# Mutating an antibody Fv against a LuxR-type helix-turn-helix protein

Target, an HTH luxR-type domain-containing protein from unclassified Acidobacteriota: MERNQPGALNLESVTRKFRLTKRETETVKLLLQDLSTKQIASRMDISPNTAKAFLRSVMIKVGAENRTGIIARLLQASKAMNGEGLL

Starting Fv: VH: QVQLVQSGAEVKKPGSSVKVSCKASGGSIEKQFIGWVRQAPGQGLEWVGSVTPKLGKANYARKFQGRVTITADKSSNIAYMELTSLRFEDTAVYYCARIRIGSDDPDSDDDEYLNLVWGQGTTVTVSS VL: QSALTQPPSASGSPGQSVTISCTGTYNDIGDESDISWYQQHAGKVPKLMIFEDSKRPSGVPDRFSGSKSGNTASLTVSGLQAEDEADYYCSSFDADNILAVFGGGTKLTVL

The predicted pose of the binder on its target:
């Protein structure tokens, strides 16, 4: 089973598309490193509940129902943008 | 800037219902979280519930479970709170609030996370 | 009723410091979540003074400070001024359910 790699995703374009803030973008970067909510909170020096709030805001912006769905939506958007722009 | 404008004061009899509206201007409620807070005369703030308009999902404080319905109409940019089986102790000012989780501006610093943006309040008086 | 406990009143003279406490359960305060503080003048909507236990929004003077130890959060108002006379509420937010709880409120009187 192949591993998902953060480098396959153009995060700069996708964060602009979904209008993610600096804190939301930081949260997504850590999520893409396969960190738990508690690990994200520790890395951002915030409570786990505040990290959940950032993740929930990202879910609404990208149209995901859970954290795994965030990754899927970001990948889908990245592929659509690259395909349209390259072709 | 997003502002919330609520419907006018209501005088209701015990056992009836009230439906308070909360219209957002300067922005869409679709990607927001809308909360409802009440304050009885001389009393503290009390959370009633919330709605996530994009998902059509509402959550209610335990005290109000079964008597309150909170909805949002994304097309009109209005959230609603309906409270049924009104009692004298439901006399209060009812506020809607946009629960700001992050900024609408992608270049902003989000240090004010979870800030409430309050409507002006709607006085509901339950009187016979 | 409130899950967060505050003293009903506090007072101080101009120039003094006053500390208002807010005590909750482990899940409301402590390592898992943080506390906001709101100021409410009579007849006005509440204003956010402190979020994430100790951070101040832009425009809130640094004489307002917040801290947390164990299951107790504290708001300290130093250099007390007449306009600080208001009700103060602590609040904890549940991100899973998009719900909050408020403390019962503390009426701060400036003598």
């Amino acid at each position: 089973m192949e591993r998902n790699q953060p480098g396959a995703l153009n995060l700069e374009s996708v964060t602009r598309k979904f209008r993610l803030t600096k804190r939301e973008t930081e949260t997504v970067k850590l999520l893409l490193q396969d960190l738990s909510t508690k690990q994200i909170a520790s890395r951002m020096d915030i409570s786990p509940n505040t990290a959940k709030a950032f993740l929930r805001s990202v879910m609404i912006k990208v149209g995901a129902e859970n954290r795994t769905g965030i990754i899927a939506r970001l990948l889908q958007a990245s592929k659509a943008m690259n395909g349209e722009g390259l072709l | 800037q997003v502002q919330l404008v609520q419907s006018g004061a209501e005088v209701k009899k015990p056992g009836s219902s009230v439906k308070v509206s909360c219209k957002a201007s300067g922005g869409s409620i679709e990607k927001q979280f809308i909360g409802w807070v009440r304050q009885a005369p001389g009393q503290g703030l009390e959370w009633v519930g919330s709605v996530t308009p994009k998902l059509g999902k509402a959550n209610y404080a335990r005290k109000f479970q079964g008597r309150v319905t909170i909805t949002a109409d994304k097309s009109s940019n209005i959230a609603y709170m309906e409270l049924t089986s009104l009692r004298f102790e439901d006399t209060a000012v009812y506020y809607c609030a946009r629960i700001r989780i992050g900024s609408d501006d992608p270049d902003s610093d989000d240090d004010e996370y979870l800030n409430l943006v309050w409507g002006q309040g709607t006085t509901v008086t339950v009187s016979s | 009723q409130s899950a967060l406990t505050q003293p009903p009143s506090a007072s101080g003279s101009p120039g003094q410091s006053v500390t208002i406490s807010c005590t909750g359960t482990y899940n409301d305060i402590g390592d898992e979540s943080d506390i906001s503080w709101y100021q409410q003048h009579a007849g006005k909507v509440p204003k956010l003074m402190i979020f994430e236990d100790s951070k101040r929004p832009s425009g809130v003077p640094d004489r307002f400070s917040g801290s947390k130890s164990g299951n107790t959060a504290s708001l300290t108002v130093s250099g007390l001024q007449a306009e600080d006379e208001a009700d103060y509420y602590c609040s904890s937010f549940d991100a899973d359910n998009i719900l909050a709880v408020f403390g019962g409120g503390t009426k701060l009187t400036v003598l």

HC and LC denote the antibody's heavy and light chains, each numbered sequentially. Every structure and binding outcome here comes from computation, not experiment.

The target site is mostly helical. It includes a hydrophobic stretch (A53, F54, I60), a polar patch (S47, N49, T50) beside I46, and several basic residues (K22, R23, K52, R56, K61). At the start, CDR-H1 and CDR-H2 gather around I60, CDR-H3 reaches R23, A53 and F54, and the LC covers the polar patch, K52 and R56. Each mutant is built on, and compared with, the best design so far: the incumbent.

## HC P106W and LC D34K

HC P106, in CDR-H3, grazes target residues R19 to K22. LC D34, in CDR-L1, hydrogen-bonds to target S47 and T50. If P106W and D34K are made, binding is likely to be far poorer.

The mutant has no reliable pose, so its contacts cannot be read. Either the bulky tryptophan or the charge reversal could be responsible, and the starting design stays.

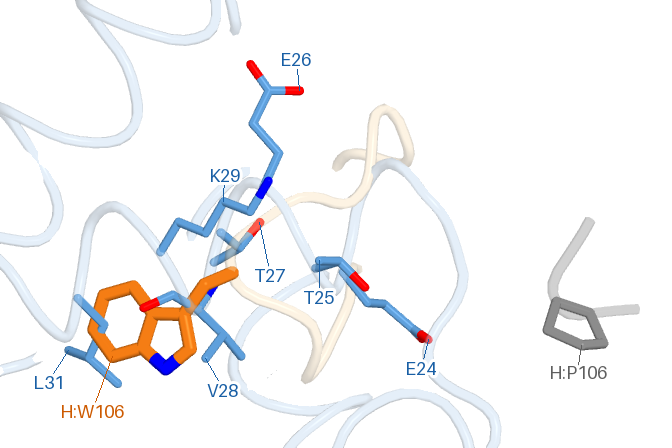
HC P106W, overlaid on the earlier pose near target E24 to K29 and L31, with the old side chain gray, the new one orange and the target blue. Each close-up shows one of several predicted models, with close polar atoms joined by dashes; some don't hold up in repeat predictions, and the text doesn't count them.

## HC Y113W and LC E32F

HC Y113, in CDR-H3, rests on target T50, A53 and F54, while LC E32, in CDR-L1, shares a backbone hydrogen bond with target N49. Together, Y113W and E32F make predicted binding much weaker.

Again no dependable pose emerges. Larger rings may crowd the interface, but the two effects cannot be separated, and both mutations are dropped.

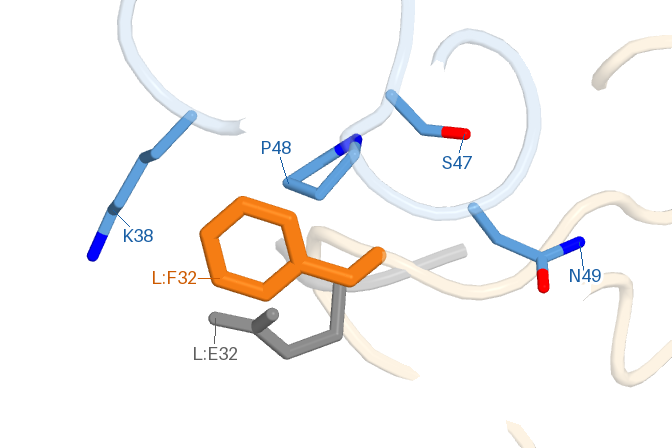
LC E32F, overlaid on the earlier pose, with target K38, S47, P48 and N49.

## LC D96N

LC D96, in CDR-L3, forms a salt bridge with target K52 and a backbone hydrogen bond to target R56. After D96N, the predicted affinity is lower.

The mutant cannot be placed with confidence and is set aside. Asparagine keeps nearly the same shape without the charge, which suggests that the carboxylate matters beside these basic residues.

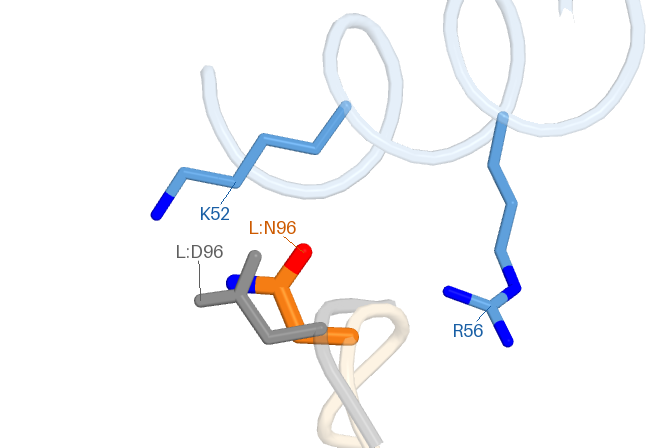
LC D96N with target K52 and R56.

## HC Y113F

Y113F removes only the hydroxyl from the HC ring lying against target T50, A53 and F54. Modelled affinity decreases relative to the incumbent.

F113 keeps T50 and F54 but loses A53. The hydroxyl may help seat the ring, although it makes no hydrogen bond to the target in the starting model. Tyrosine stays.

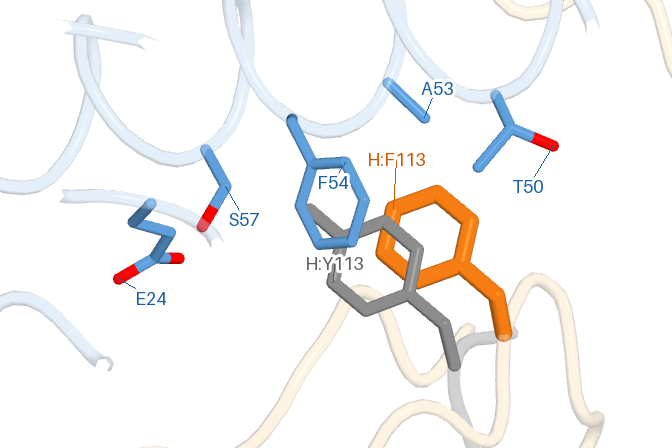
HC Y113F with target E24, T50, A53, F54 and S57.

## HC K31F and HC E112A

HC K31, in CDR-H1, lies against target I60, and HC E112, in CDR-H3, has no lasting target contact. The K31F/E112A mutant shows greatly improved predicted binding and becomes the incumbent.

F31 packs against both I60 and K61 of the target. A112 still makes no steady contact, and HC K54 loses its hydrogen bond to the I60 backbone. Phenylalanine plausibly suits an isoleucine and the aliphatic stem of a lysine, while also removing a positive charge near K61. However, E112A could contribute through loop shape, so the credit belongs to the pair.

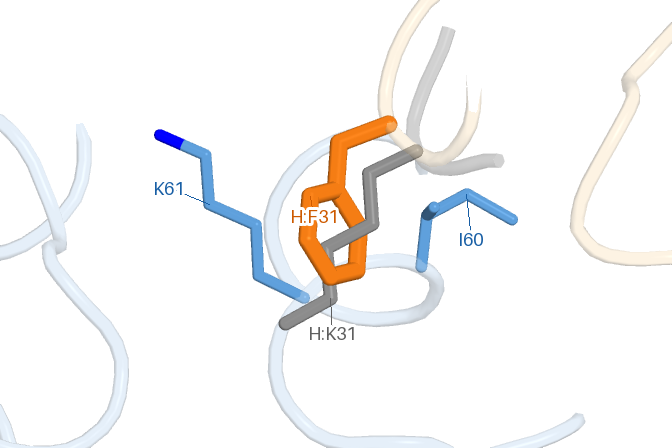
HC K31F with target I60 and K61.

## LC D34I

In the new incumbent, LC D34 hydrogen-bonds to target S47. If D34I is made, binding is expected to be far poorer.

I34 only brushes S47. LC E52 gains a hydrogen bond to that serine but loses its packing on target I46. A wholly nonpolar side chain probably fits badly among the hydroxyls and amide of the polar patch, so D34 is retained.

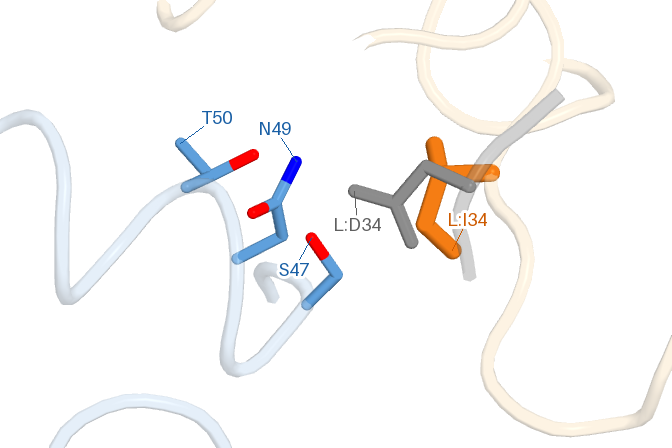
LC D34I with target S47, N49 and T50.

## LC E52L

LC E52, in CDR-L2, packs against target I46 and S47 and hydrogen-bonds to T50 and the S47 backbone. E52L leaves predicted binding about the same.

L52 makes only glancing contact with I46 and T50, and LC K55 loses its bond to the target D45 backbone. Meanwhile HC I101, Y113 and L114 gain packing on target S57, R23 and T50, respectively, which may compensate. The incumbent stands.

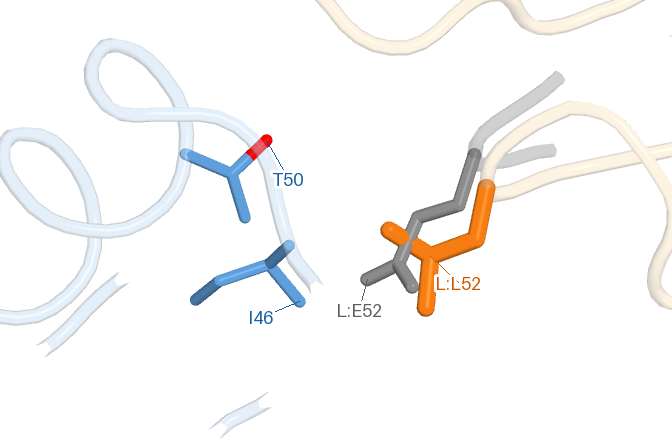
LC E52L with target I46 and T50, the old binder overlaid on the new pose.

## LC F93P and LC D96K

In CDR-L3, the backbone of F93 hydrogen-bonds to target N49, and D96 pairs with target K52. After F93P and D96K, the computed affinity is lower.

P93 and K96 barely reach N49 and R56, respectively, and LC A95 no longer packs on K52. Proline restricts the backbone and lacks an amide hydrogen, while lysine puts like charges together. The loss agrees with D96N, but either mutation could contribute. Neither is kept.

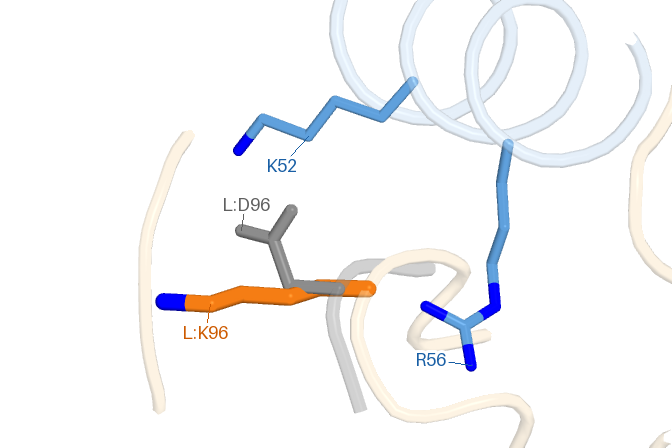
LC D96K with target K52 and R56.

## HC F33N and LC K55Y

HC F33, in CDR-H1, spans target R56, S57 and I60. LC K55, in CDR-L2, hydrogen-bonds to the target D45 backbone. With F33N and K55Y, predicted affinity falls below the incumbent's.

N33 and HC T52 now hydrogen-bond to R56, but LC A95 loses its own bond there, and Y55 makes no steady contact. The new polar bonds seem not to repay the lost ring packing and lost bonds, so the pair is discarded.

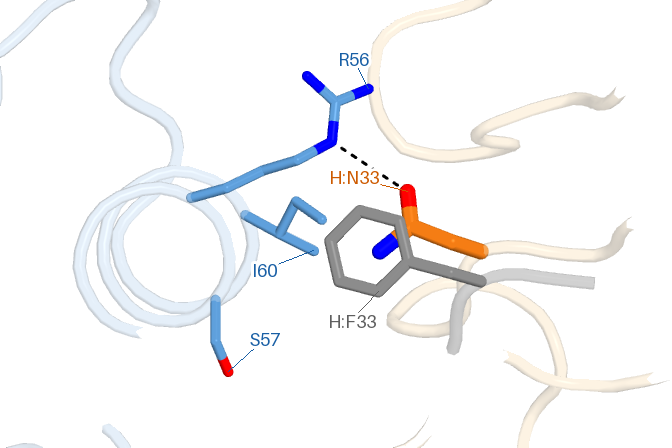
HC F33N with target R56, S57 and I60.

## LC D34Y and LC A95I

LC D34 bonds to target S47. LC A95, in CDR-L3, nestles against target N49, K52 and A53, with backbone hydrogen bonds to N49 and R56. The D34Y/A95I mutant shows sharply reduced binding in the model.

The pose shifts. Y34 lies on N49 and A53, I95 loses N49 and K52, and HC L55 reaches target G63 and A64. Added bulk at one or both positions probably displaces the antibody. The incumbent remains.

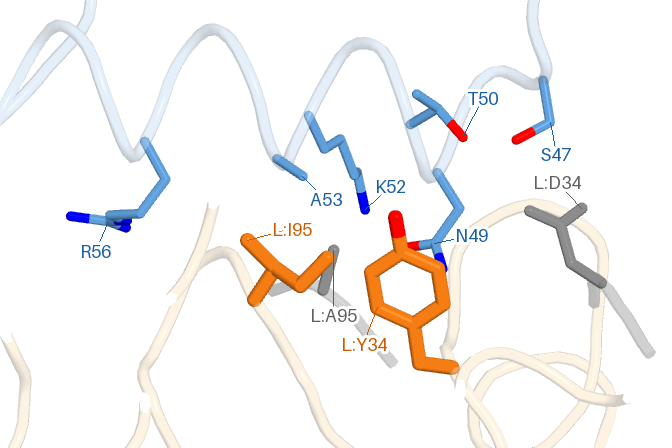
LC A95I and D34Y with target S47, N49, T50, K52, A53 and R56.

## LC D34F and LC E52S

LC D34 and E52 both hydrogen-bond to target S47, and E52 also bonds to T50. If D34F and E52S are made, binding is likely to be much poorer.

F34 packs on target N49, T50 and A53, while S52 loses steady contact. Across the interface, HC F31 loses target I60 and K61. Since E52L is tolerated and D34I is not, the phenylalanine is the likelier cause, though serine is untested alone. Both are dropped.

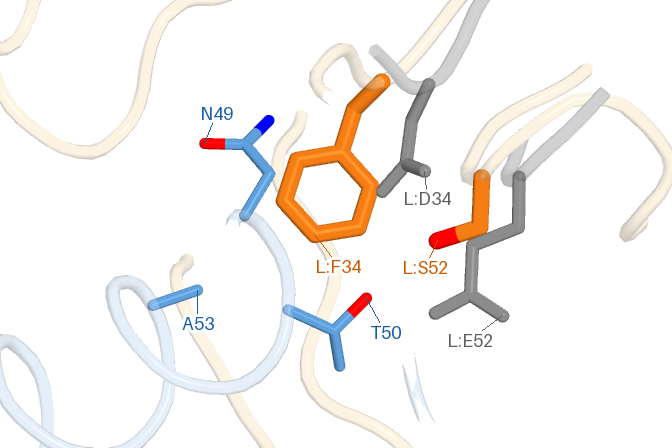
LC D34F and E52S with target N49, T50 and A53, the old binder overlaid on the new pose.

## HC D110T and LC D34T

HC D110, in CDR-H3, has no stable target contact in the incumbent, whereas LC D34 bonds to target S47. D110T with D34T makes little difference to predicted binding.

T110 stays out of steady contact, and T34 lightly touches target S47 and T50. New packing elsewhere, including LC E32 on target P48, may offset the lost hydrogen bond. Position 34 thus seems to need a small, polar residue more than that particular bond or charge. The incumbent is unchanged.

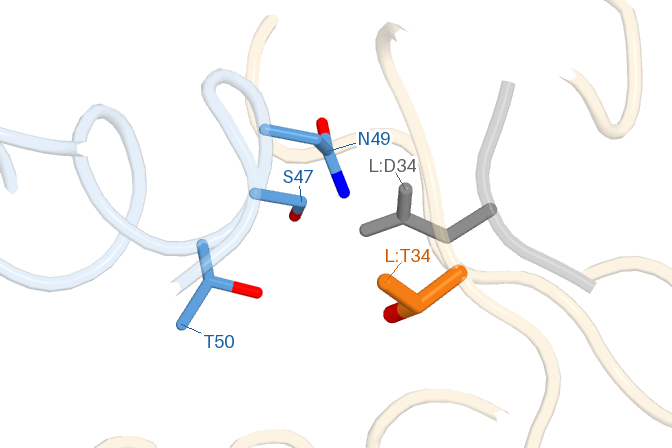
LC D34T with target S47, N49 and T50.

## HC D107H

HC D107, in CDR-H3, just skims target K22. After D107H, the expected affinity is essentially the same.

H107 has no persistent target contact, consistent with a peripheral position that contributes little. The mutation is not carried forward.

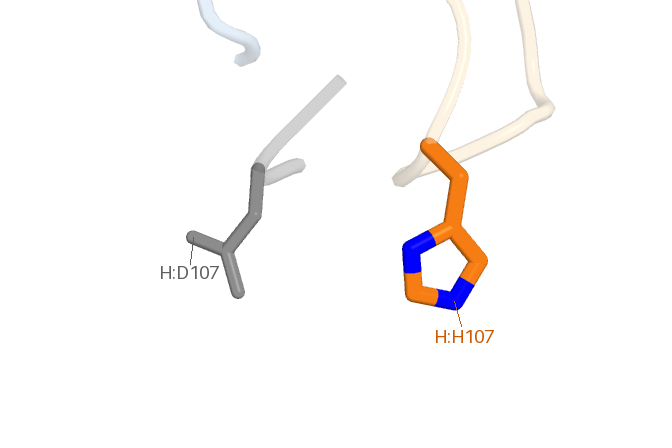
HC D107H, the old binder overlaid on the new pose, with no target residue near enough to draw.

## HC R100Q

HC R100, in CDR-H3, makes no steady contact with the target. With R100Q, predicted affinity increases, and this mutant becomes the incumbent.

Q100 makes none either, so the effect appears indirect. HC D110 gains a salt bridge with target R23 and LC E52 gains a hydrogen bond to target S47, while HC P106 loses a backbone bond to target K22. Removing the arginine may free the acidic loop to engage R23, or reduce repulsion from the basic site.

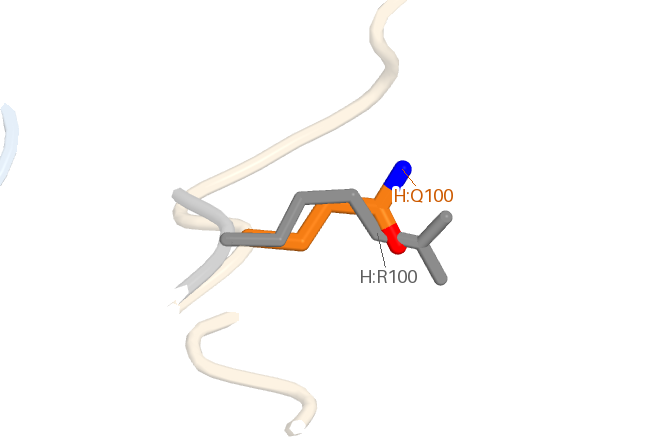
HC R100Q, with no target residue near enough to draw.

## HC T52N

HC T52, in CDR-H2, sits against target I60. The T52N mutant shows strongly reduced predicted binding.

N52 still touches I60, but HC F31 and L55 lose it, and HC F33 loses target S57. CDR-H3 gains contacts with target T21 and K22, apparently without making up the loss. Replacing a compact, branched side chain with a more polar amide probably unsettles the cluster around I60. Threonine stays.

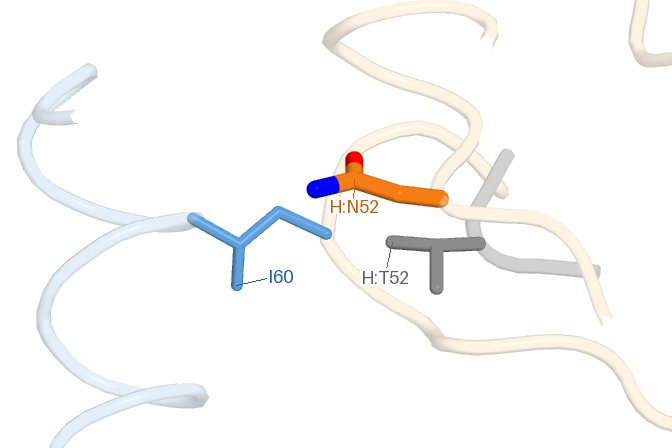
HC T52N with target I60.

## The resulting design

The best design carries HC K31F, R100Q and E112A with an unchanged LC. It is predicted to bind far better than the start, with a confidently modelled interface.

Final Fv: VH: QVQLVQSGAEVKKPGSSVKVSCKASGGSIEFQFIGWVRQAPGQGLEWVGSVTPKLGKANYARKFQGRVTITADKSSNIAYMELTSLRFEDTAVYYCARIQIGSDDPDSDDDAYLNLVWGQGTTVTVSS VL: QSALTQPPSASGSPGQSVTISCTGTYNDIGDESDISWYQQHAGKVPKLMIFEDSKRPSGVPDRFSGSKSGNTASLTVSGLQAEDEADYYCSSFDADNILAVFGGGTKLTVL

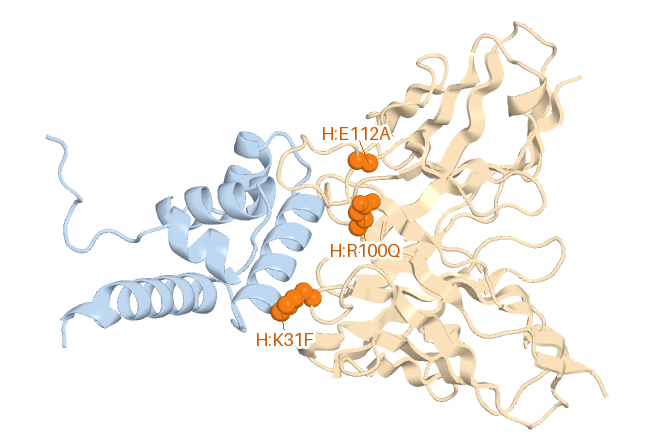
The final complex, with the target pale blue, the binder pale orange and the mutated side chains as orange spheres.

## What the target wants

The predictions favor close, largely nonpolar packing around target I60, supplied by HC F31, F33, T52, K54 and L55. They favor aromatic rings at HC 31 and 33, though both were tested only in double mutants, and threonine over asparagine at HC 52. At HC 113, tyrosine is preferred to phenylalanine; in the final model it packs on target I46, T50 and F54 and hydrogen-bonds to R23.

The target's basic residues pair with acids: LC D96 with K52, HC D109 with K22 and HC D110 with R23. The evidence is clearest for D96. Glutamine is favored over arginine at HC 100, even without direct contact.

At the target's polar patch, the models favor a small polar residue at LC 34 and preserved CDR-L3 backbone bonds from F93 and A95. LC 52 tolerates leucine, and HC 107 tolerates histidine. The changes to avoid, by these predictions, are large or nonpolar residues at LC 34, loss of the negative charge at LC 96, and anything that loosens the packing around target I60.